The target was ribosomal protein L38e from leotiomyceta, possibly a single domain of it: MPSQVTDIKEFIEICRRKDASSAHVKKTSPQQIKFKVRCNRYLYTLVLKDQDKAEKLKQSLPPSLTISDVPKKNQKGKRVAK

The starting binder was a nanobody (VHH) of 117 residues: QVQLAESGGGLVQPGGSLRLSCSASGGNFDEYDMGWYRQAPGKQRELVASILSFLPGFTNYADSVKGRFTISRDNVEKRVYLEMNNLKPEDTAVYYCNAHRGSAQYWGQGTQVTVSS

Folding the sequences together gives this model.
Amino acid sequence: MPSQVTDIKEFIEICRRKDASSAHVKKTSPQQIKFKVRCNRYLYTLVLKDQDKAEKLKQSLPPSLTISDVPKKNQKGKRVAK
Amino acid sequence: QVQLAESGGGLVQPGGSLRLSCSASGGNFDEYDMGWYRQAPGKQRELVASILSFLPGFTNYADSVKGRFTISRDNVEKRVYLEMNNLKPEDTAVYYCNAHRGSAQYWGQGTQVTVSS
């Protein structure tokens, strides 16, 4: 089954599902923002290029959904092998 | 901060219709996703319908009301509506208007809807 979603409306519908437990937002570049939603069976991914649209989407995720918008690996960057 | 006020509740017979209205003041109404929740005595508050701000016309409904209820919004008048048709006794609850942006949520005081013969 596909885990990547290209339609923002479809992604929002997935986030509203009862089995959606958490979401992650990662800005990988100024023109690439990835949203991921964890459901029971799959991790669904949406990629946006528009930062304003990405911010609006982030603000529209269900309030019951746990949201992380900072990659934890970046927070531990000083542990990266030199 | 957004202040919300609901109206339009009342007593209606099964099969009847009601239209709830919610007026908003303060804040930037256009930036909030709006919704209707309901809570019957002894039950948890549940989402009934929601309508997004940035995807105009994008709506979600609880399965129990799908096809019977319609949410809409008017960004000029800063109002949100819930058209309720074919009402059933199980729809009896206090209905709350909700405004949501990120983790911030704002609630109205609620309006009672009673479906009884």

The site comprised two helical stretches of the target, one bearing I8, K9, I12, E13 and R16, the other K53, K56, L57, Q59 and S60, followed by a loop containing L61 and P63. In the starting complex, the binder's CDR2 lay against the nonpolar I8, I12 and L57, CDR1 reached S60, and CDR3 ran along Q59 to P63. Numbering is sequential along each chain and follows no antibody scheme. All structures and effects on binding described here were computed, and none was measured. Each mutant was made from, and compared with, the best design at the time, called the parent.

The first mutant combined F58E in CDR2 with R101Q in CDR3. In the parent, F58 rested against the target's K9, I12 and E13, and R101 against its Q59. The pair was predicted to impair binding, and no reliable complex emerged. A glutamate at 58 would remove nonpolar cover from I12 and bring negative charge near E13, a plausible cause, although this mutant did not separate the two substitutions.

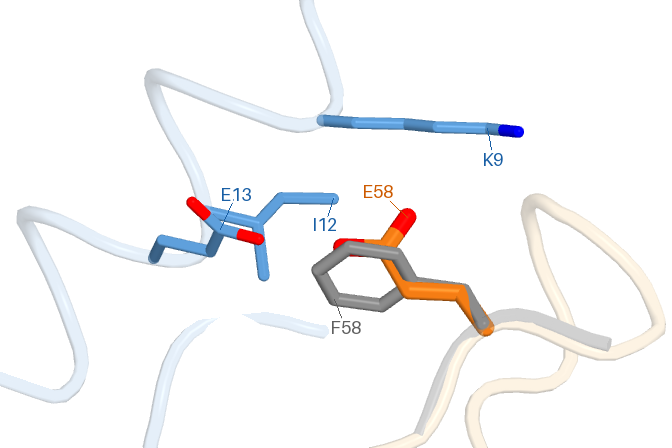
F58E overlaid on the parent's pose near target K9, I12 and E13, with the old side chain gray, the new one orange and target residues blue. Each close-up shows one of several predicted models, with close polar atoms joined by dashes; the text counts only contacts that most of the models share.

S50D and F58V were tried together, replacing a CDR2 serine that only grazed the target's R16 and the ring that spanned K9, I12 and E13. Predicted affinity was essentially unchanged, and the parent was kept. D50 formed a salt bridge with R16, whereas the short valine reached only K9. The gain in charge pairing may have offset the loss of packing, or both may have mattered little.

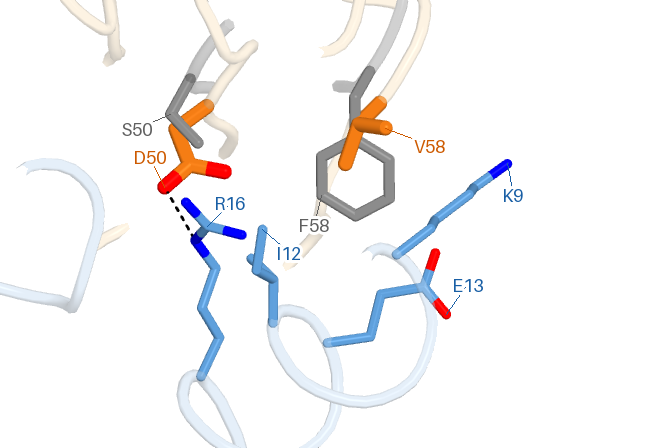
S50D and F58V with target K9, I12, E13 and R16.

F58Y added a hydroxyl to that same ring over the target's K9, I12 and E13. It was predicted neither to improve nor to impair binding. Tyrosine kept these contacts, as might be expected from its similar shape, although the binder's F54 lost touch with target I8.

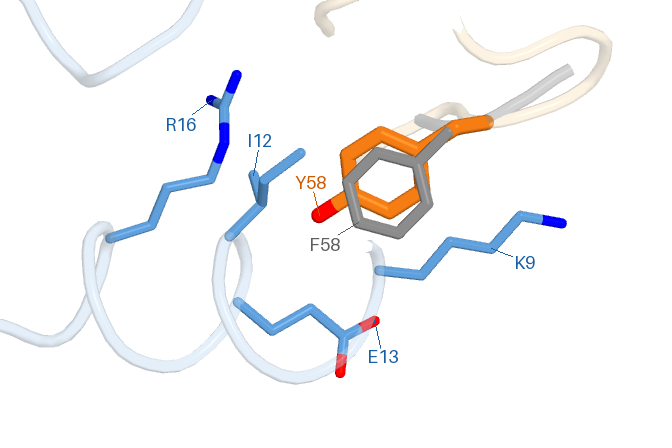
F58Y beside target K9, I12, E13 and R16.

The next mutant carried S50R, at the serine on the fringe of target R16, and L55T, at a CDR2 leucine that leaned on target I8. Predicted affinity decreased sharply, and the binder could not be placed with confidence. Crowding and repulsion between the two arginines offered one explanation, and a poorer nonpolar partner for I8 another.

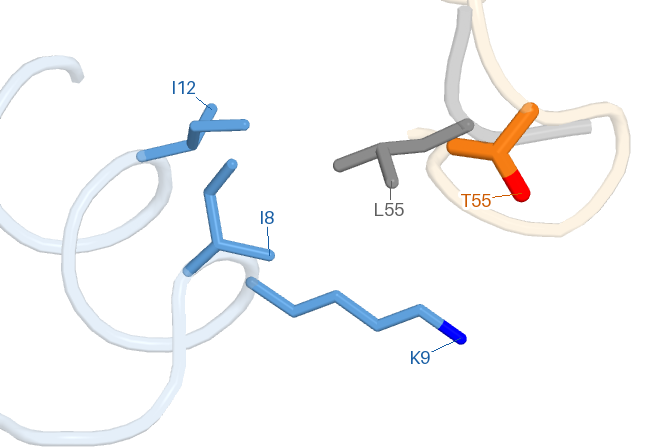
L55T overlaid on the parent's pose, with target I8, K9 and I12.

R101L exchanged the CDR3 arginine lying against target Q59 for a shorter, uncharged side chain. This mutant was a much poorer predicted binder, with no dependable structure for the complex. The parent's modest contact at this position did not explain so large an effect.

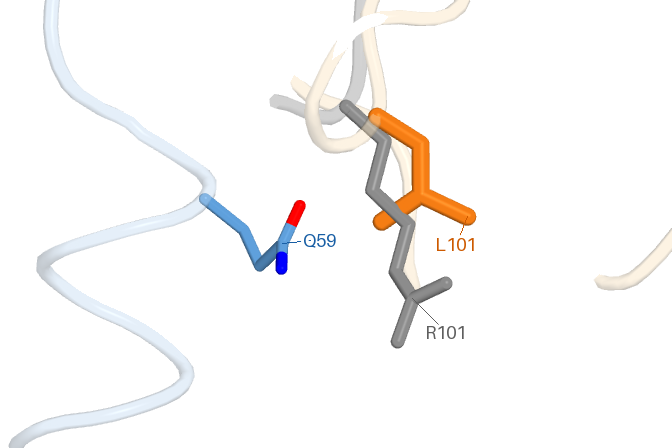
R101L on the parent's pose, next to target Q59.

L52D and F54N altered the middle of CDR2. L52 had touched target I12, and F54 had sat between the two helical stretches, against I8, I12, K56, L57 and S60. Together the substitutions were predicted to impair binding severely, and no well-defined binding mode remained. Charged and amide groups give up favorable interactions with water when buried, and this largely nonpolar surface probably offered little in return. The share due to each substitution was unresolved.

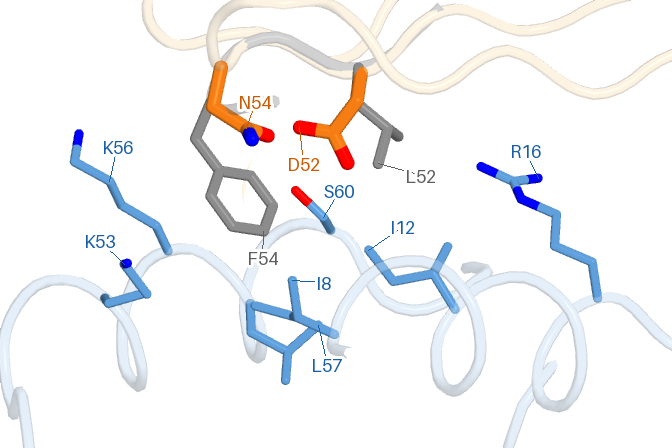
L52D and F54N overlaid on the parent's pose, among target I8, I12, R16, K53, K56, L57 and S60.

L55V shortened the side chain touching target I8, while G102L, in the same mutant, replaced a CDR3 glycine whose backbone was hydrogen-bonded to the backbone of target Q59. A large decrease in predicted affinity followed, and the position of the binder became uncertain. Backbone pairing requires close approach, which a leucine might have obstructed, but a contribution from the valine could not be excluded.

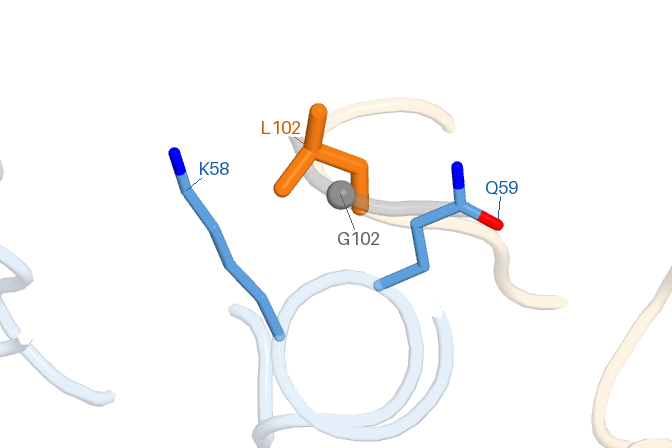
G102L with target K58 and Q59.

G102E changed only the glycine paired with the backbone of target Q59. It was predicted to impair binding greatly and gave no trustworthy complex. Since glutamate and leucine differ so much in chemistry, the simplest inference covering both was that position 102 had little room for a side chain, or needed a backbone conformation most accessible to glycine.

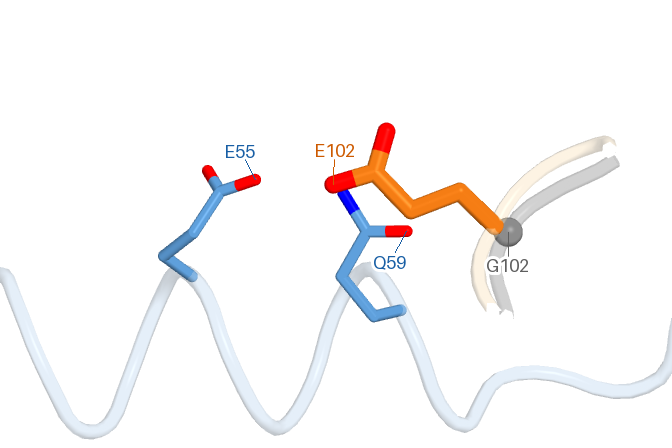
G102E on the parent's pose, near target E55 and Q59.

L55D was then combined with F58Y, changing the leucine on target I8 and the phenylalanine on K9, I12 and E13. Predicted affinity stayed about level. D55 made no persistent contact with the target, and Y58 now lay against I8 and K9. Leucine at 55 thus appeared dispensable, at least alongside this tyrosine, which cast more suspicion on S50R and G102L in the earlier pairs.

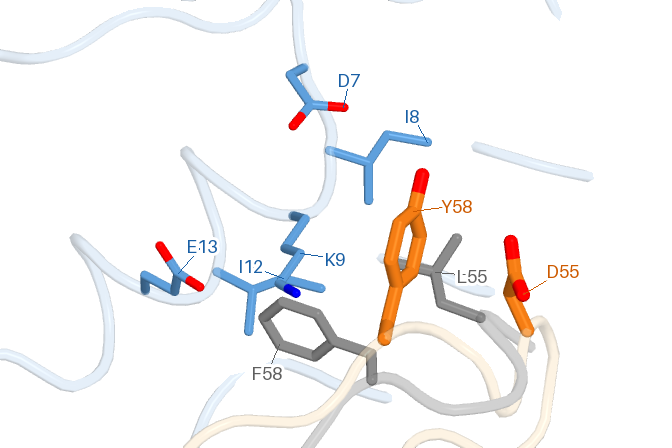
L55D and F58Y with target D7, I8, K9, I12 and E13.

D33Q and L52F enlarged two residues at once: the CDR1 aspartate that touched and hydrogen-bonded to target S60, and the leucine on target I12. The mutant was about as good a predicted binder as the parent. Q33 bonded to the backbone of S60, F52 reached both I12 and S60, and the binder's framework residue L47 met target R16. Position 52 evidently could accommodate a larger nonpolar group, though the added contacts brought no net benefit.

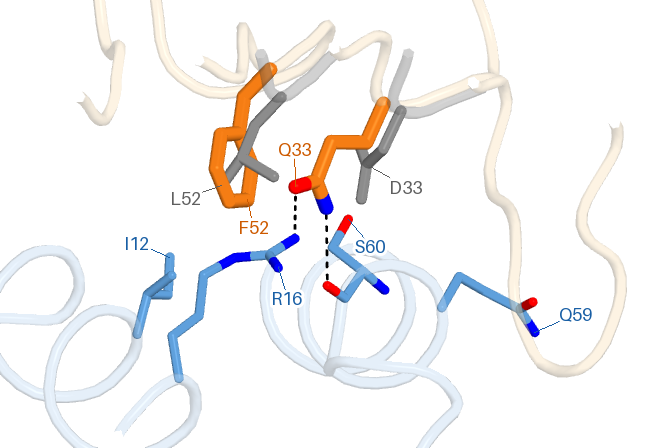
D33Q and L52F with target I12, R16, Q59 and S60.

D33S put a small, neutral side chain in place of the aspartate bonded to target S60. Little change in binding was predicted. The serine scarcely reached S60, suggesting that the aspartate's hydrogen bond had been worth little overall, perhaps because it came at the cost of partly desolvating a charge.

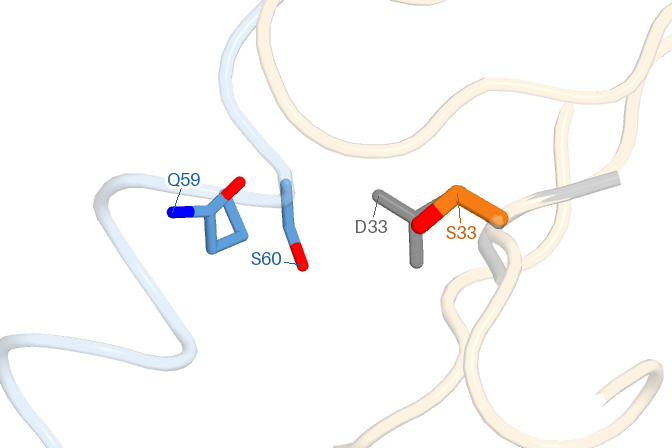
D33S opposite target Q59 and S60.

F58M was paired with R101Q, again replacing the ring on target K9, I12 and E13 and the arginine on Q59. Predicted affinity held steady, so the starting design remained the parent. Methionine retained contact with K9 and I12, and glutamine with Q59. Because the first mutant also contained R101Q, the comparison pointed to glutamate at 58 as its liability.

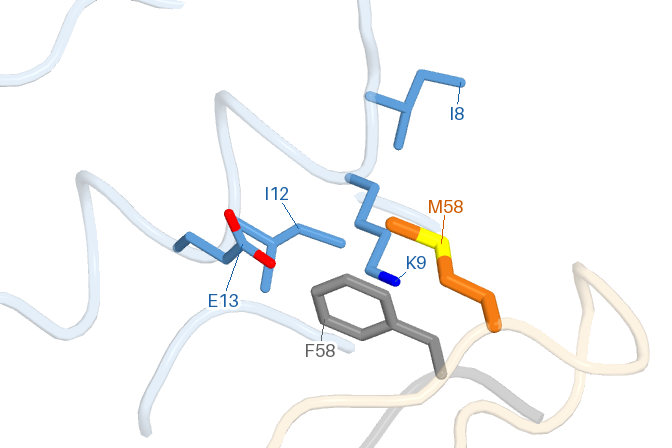
F58M with target I8, K9, I12 and E13.

H100W enlarged a CDR3 residue that lay against target S60 and P63 and hydrogen-bonded to the backbone of L61. The substitution was predicted to improve binding, and this mutant became the parent. Tryptophan preserved the L61 bond and the P63 contact, and touched R16 in place of S60. Elsewhere the binder's L47 gained contact with R16, and its L52 with S60. The indole probably suited this position because it offers a ring NH, as histidine does, on a broader packing surface.

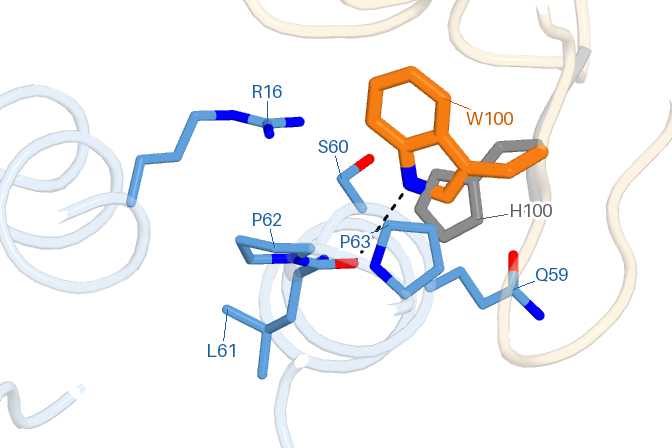
H100W among target R16, Q59, S60, L61, P62 and P63.

With W100 in place, S50P and F54E were introduced together. S50 had been marginally in contact with target R16, while F54 in this parent nestled against I8, K56, L57 and S60. The result was a far poorer predicted binder that lacked a convincing bound orientation. Burying a carboxylate beside I8 and L57 was likely to be costly, in keeping with the mutant containing F54N, but proline could also have distorted the start of CDR2.

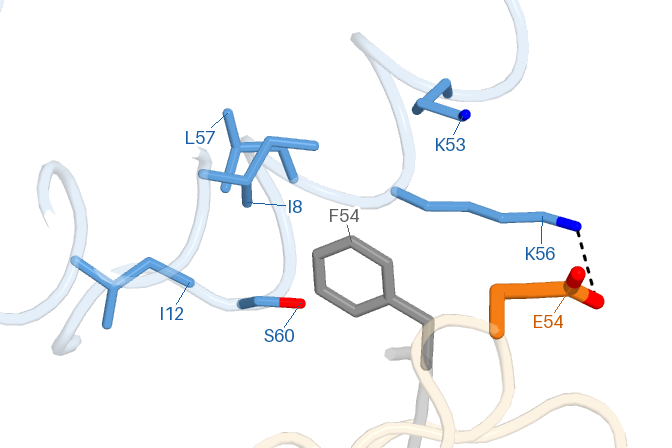
F54E with target I8, I12, K53, K56, L57 and S60.

D33N and P56D were next made in the W100 parent. D33 touched and hydrogen-bonded to target S60, whereas the binder's P56, in CDR2, had no lasting contact with the target. Predicted affinity increased greatly, and both substitutions were carried forward. N33 kept the interactions with S60 and added a hydrogen bond to the backbone of Q59, while D56 stayed clear of the target. The binder's L55 also reached K9, and W100 traded R16 for S60. Unlike a carboxylate, an amide can donate a hydrogen bond to a backbone carbonyl, and asparagine may have had a fit that the shorter serine and longer glutamine lacked. Neither substitution was tested alone, however, and P56D might have acted through the shape or charge of CDR2.

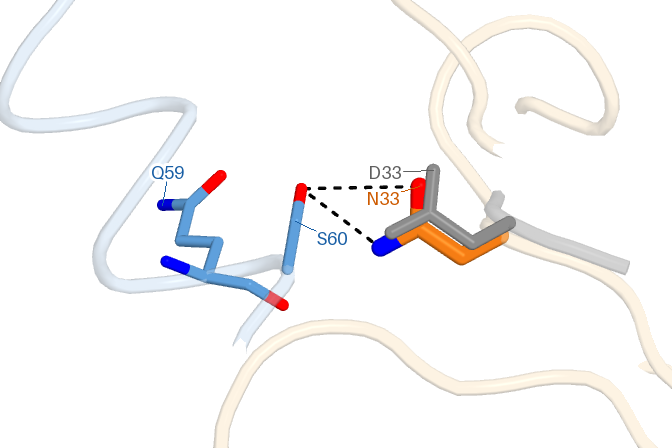
D33N opposite target Q59 and S60.

In the new parent, R101 both lay against target Q59 and hydrogen-bonded to it. R101Y left predicted affinity much as it was and was not retained. Tyrosine stayed against Q59 without the arginine's bond, and the backbone of G102 gained a bond to that residue. Meanwhile N33 lost its bond to the Q59 backbone, L52 its contact with S60, and F54 its contact with I8. The interface seemed able to absorb these small rearrangements.

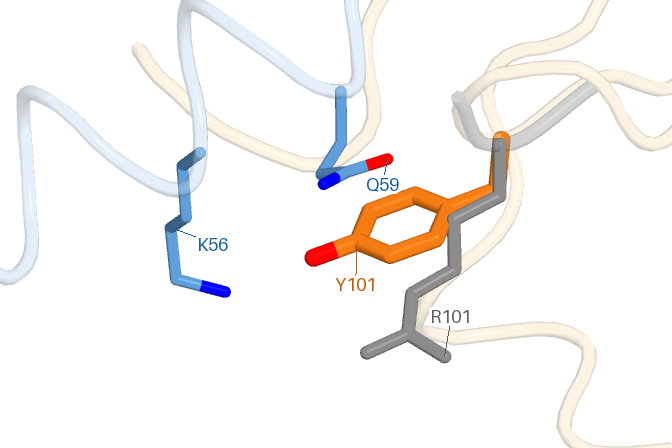
R101Y with target K56 and Q59.

R101L was also made in this parent, removing the same arginine and its hydrogen bond to target Q59. No appreciable effect on binding was predicted, and the arginine was kept. Leucine still rested on Q59. The identical substitution had been very damaging in the starting design, so the intervening changes may have secured the interface enough to make it less dependent on residue 101.

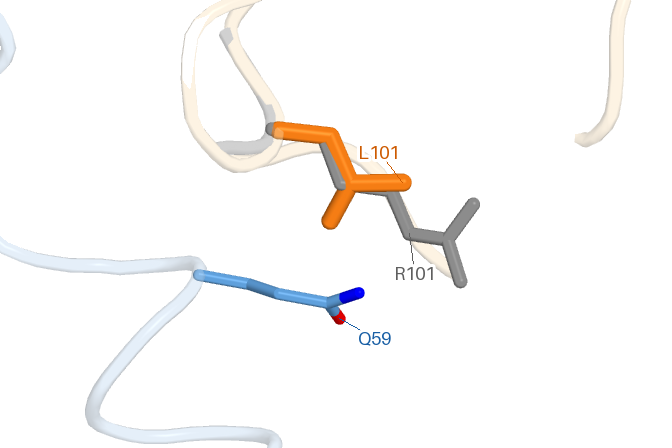
R101L beside target Q59.

N33S was combined with F54L, replacing the asparagine bonded to target S60 and the Q59 backbone, and the ring seated against I8, K56, L57 and S60. Predicted affinity decreased steeply. S33 only brushed S60, and L54 held K56 and L57 but no longer reached I8 or S60. Other interactions appeared without making up the loss: L52 touched I12, W100 bonded to the S60 backbone, and the G102 backbone gained a bond to Q59. Both the missing amide and the failure of leucine to bridge the helices could have contributed.

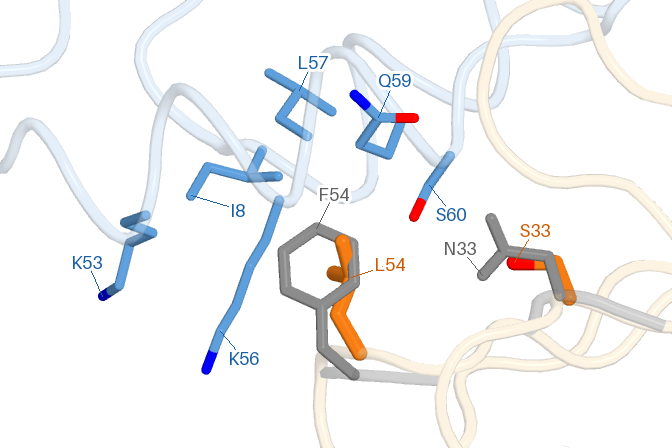
N33S and F54L with target I8, K53, K56, L57, Q59 and S60.

The best design overall carried D33N, P56D and H100W, and was a far better predicted binder than the starting nanobody, with a confidently modelled interface. Its sequence was: QVQLAESGGGLVQPGGSLRLSCSASGGNFDEYNMGWYRQAPGKQRELVASILSFLDGFTNYADSVKGRFTISRDNVEKRVYLEMNNLKPEDTAVYYCNAWRGSAQYWGQGTQVTVSS

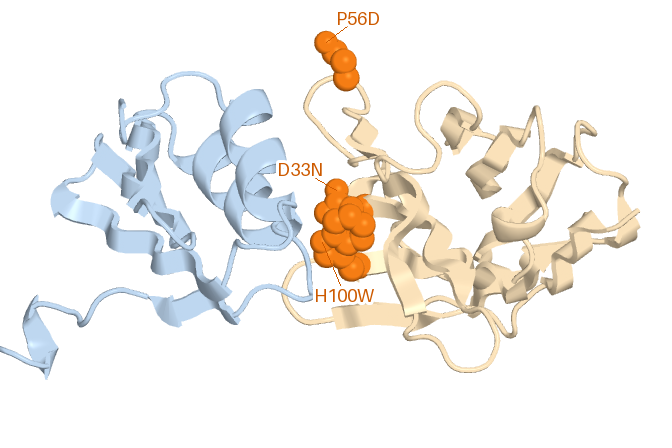
The final complex, with the target pale blue, the binder pale orange and the side chains introduced by D33N, P56D and H100W as orange spheres.

Taken together, the predictions favored a binder that laid aromatic side chains on the target's helices and hydrogen-bonded to its backbone at Q59 and L61. In CDR2 this meant phenylalanine at 54, spanning target I8 and L57. Every mutant lacking it fared much worse, although each also carried a second substitution. Around it, leucine or phenylalanine served at 52, and an aromatic or nonpolar residue at 58. The backbone bonds came from tryptophan at 100, glycine at 102 and asparagine at 33, the last seen only together with aspartate at 56. Position 55 accepted aspartate alongside Y58, and tolerance at 101 depended on the rest of the interface. The predictions argued against a side chain such as glutamate at 102 and, less directly, against smaller or polar residues at 54, negative charge at 52 or 58, and arginine or proline at 50.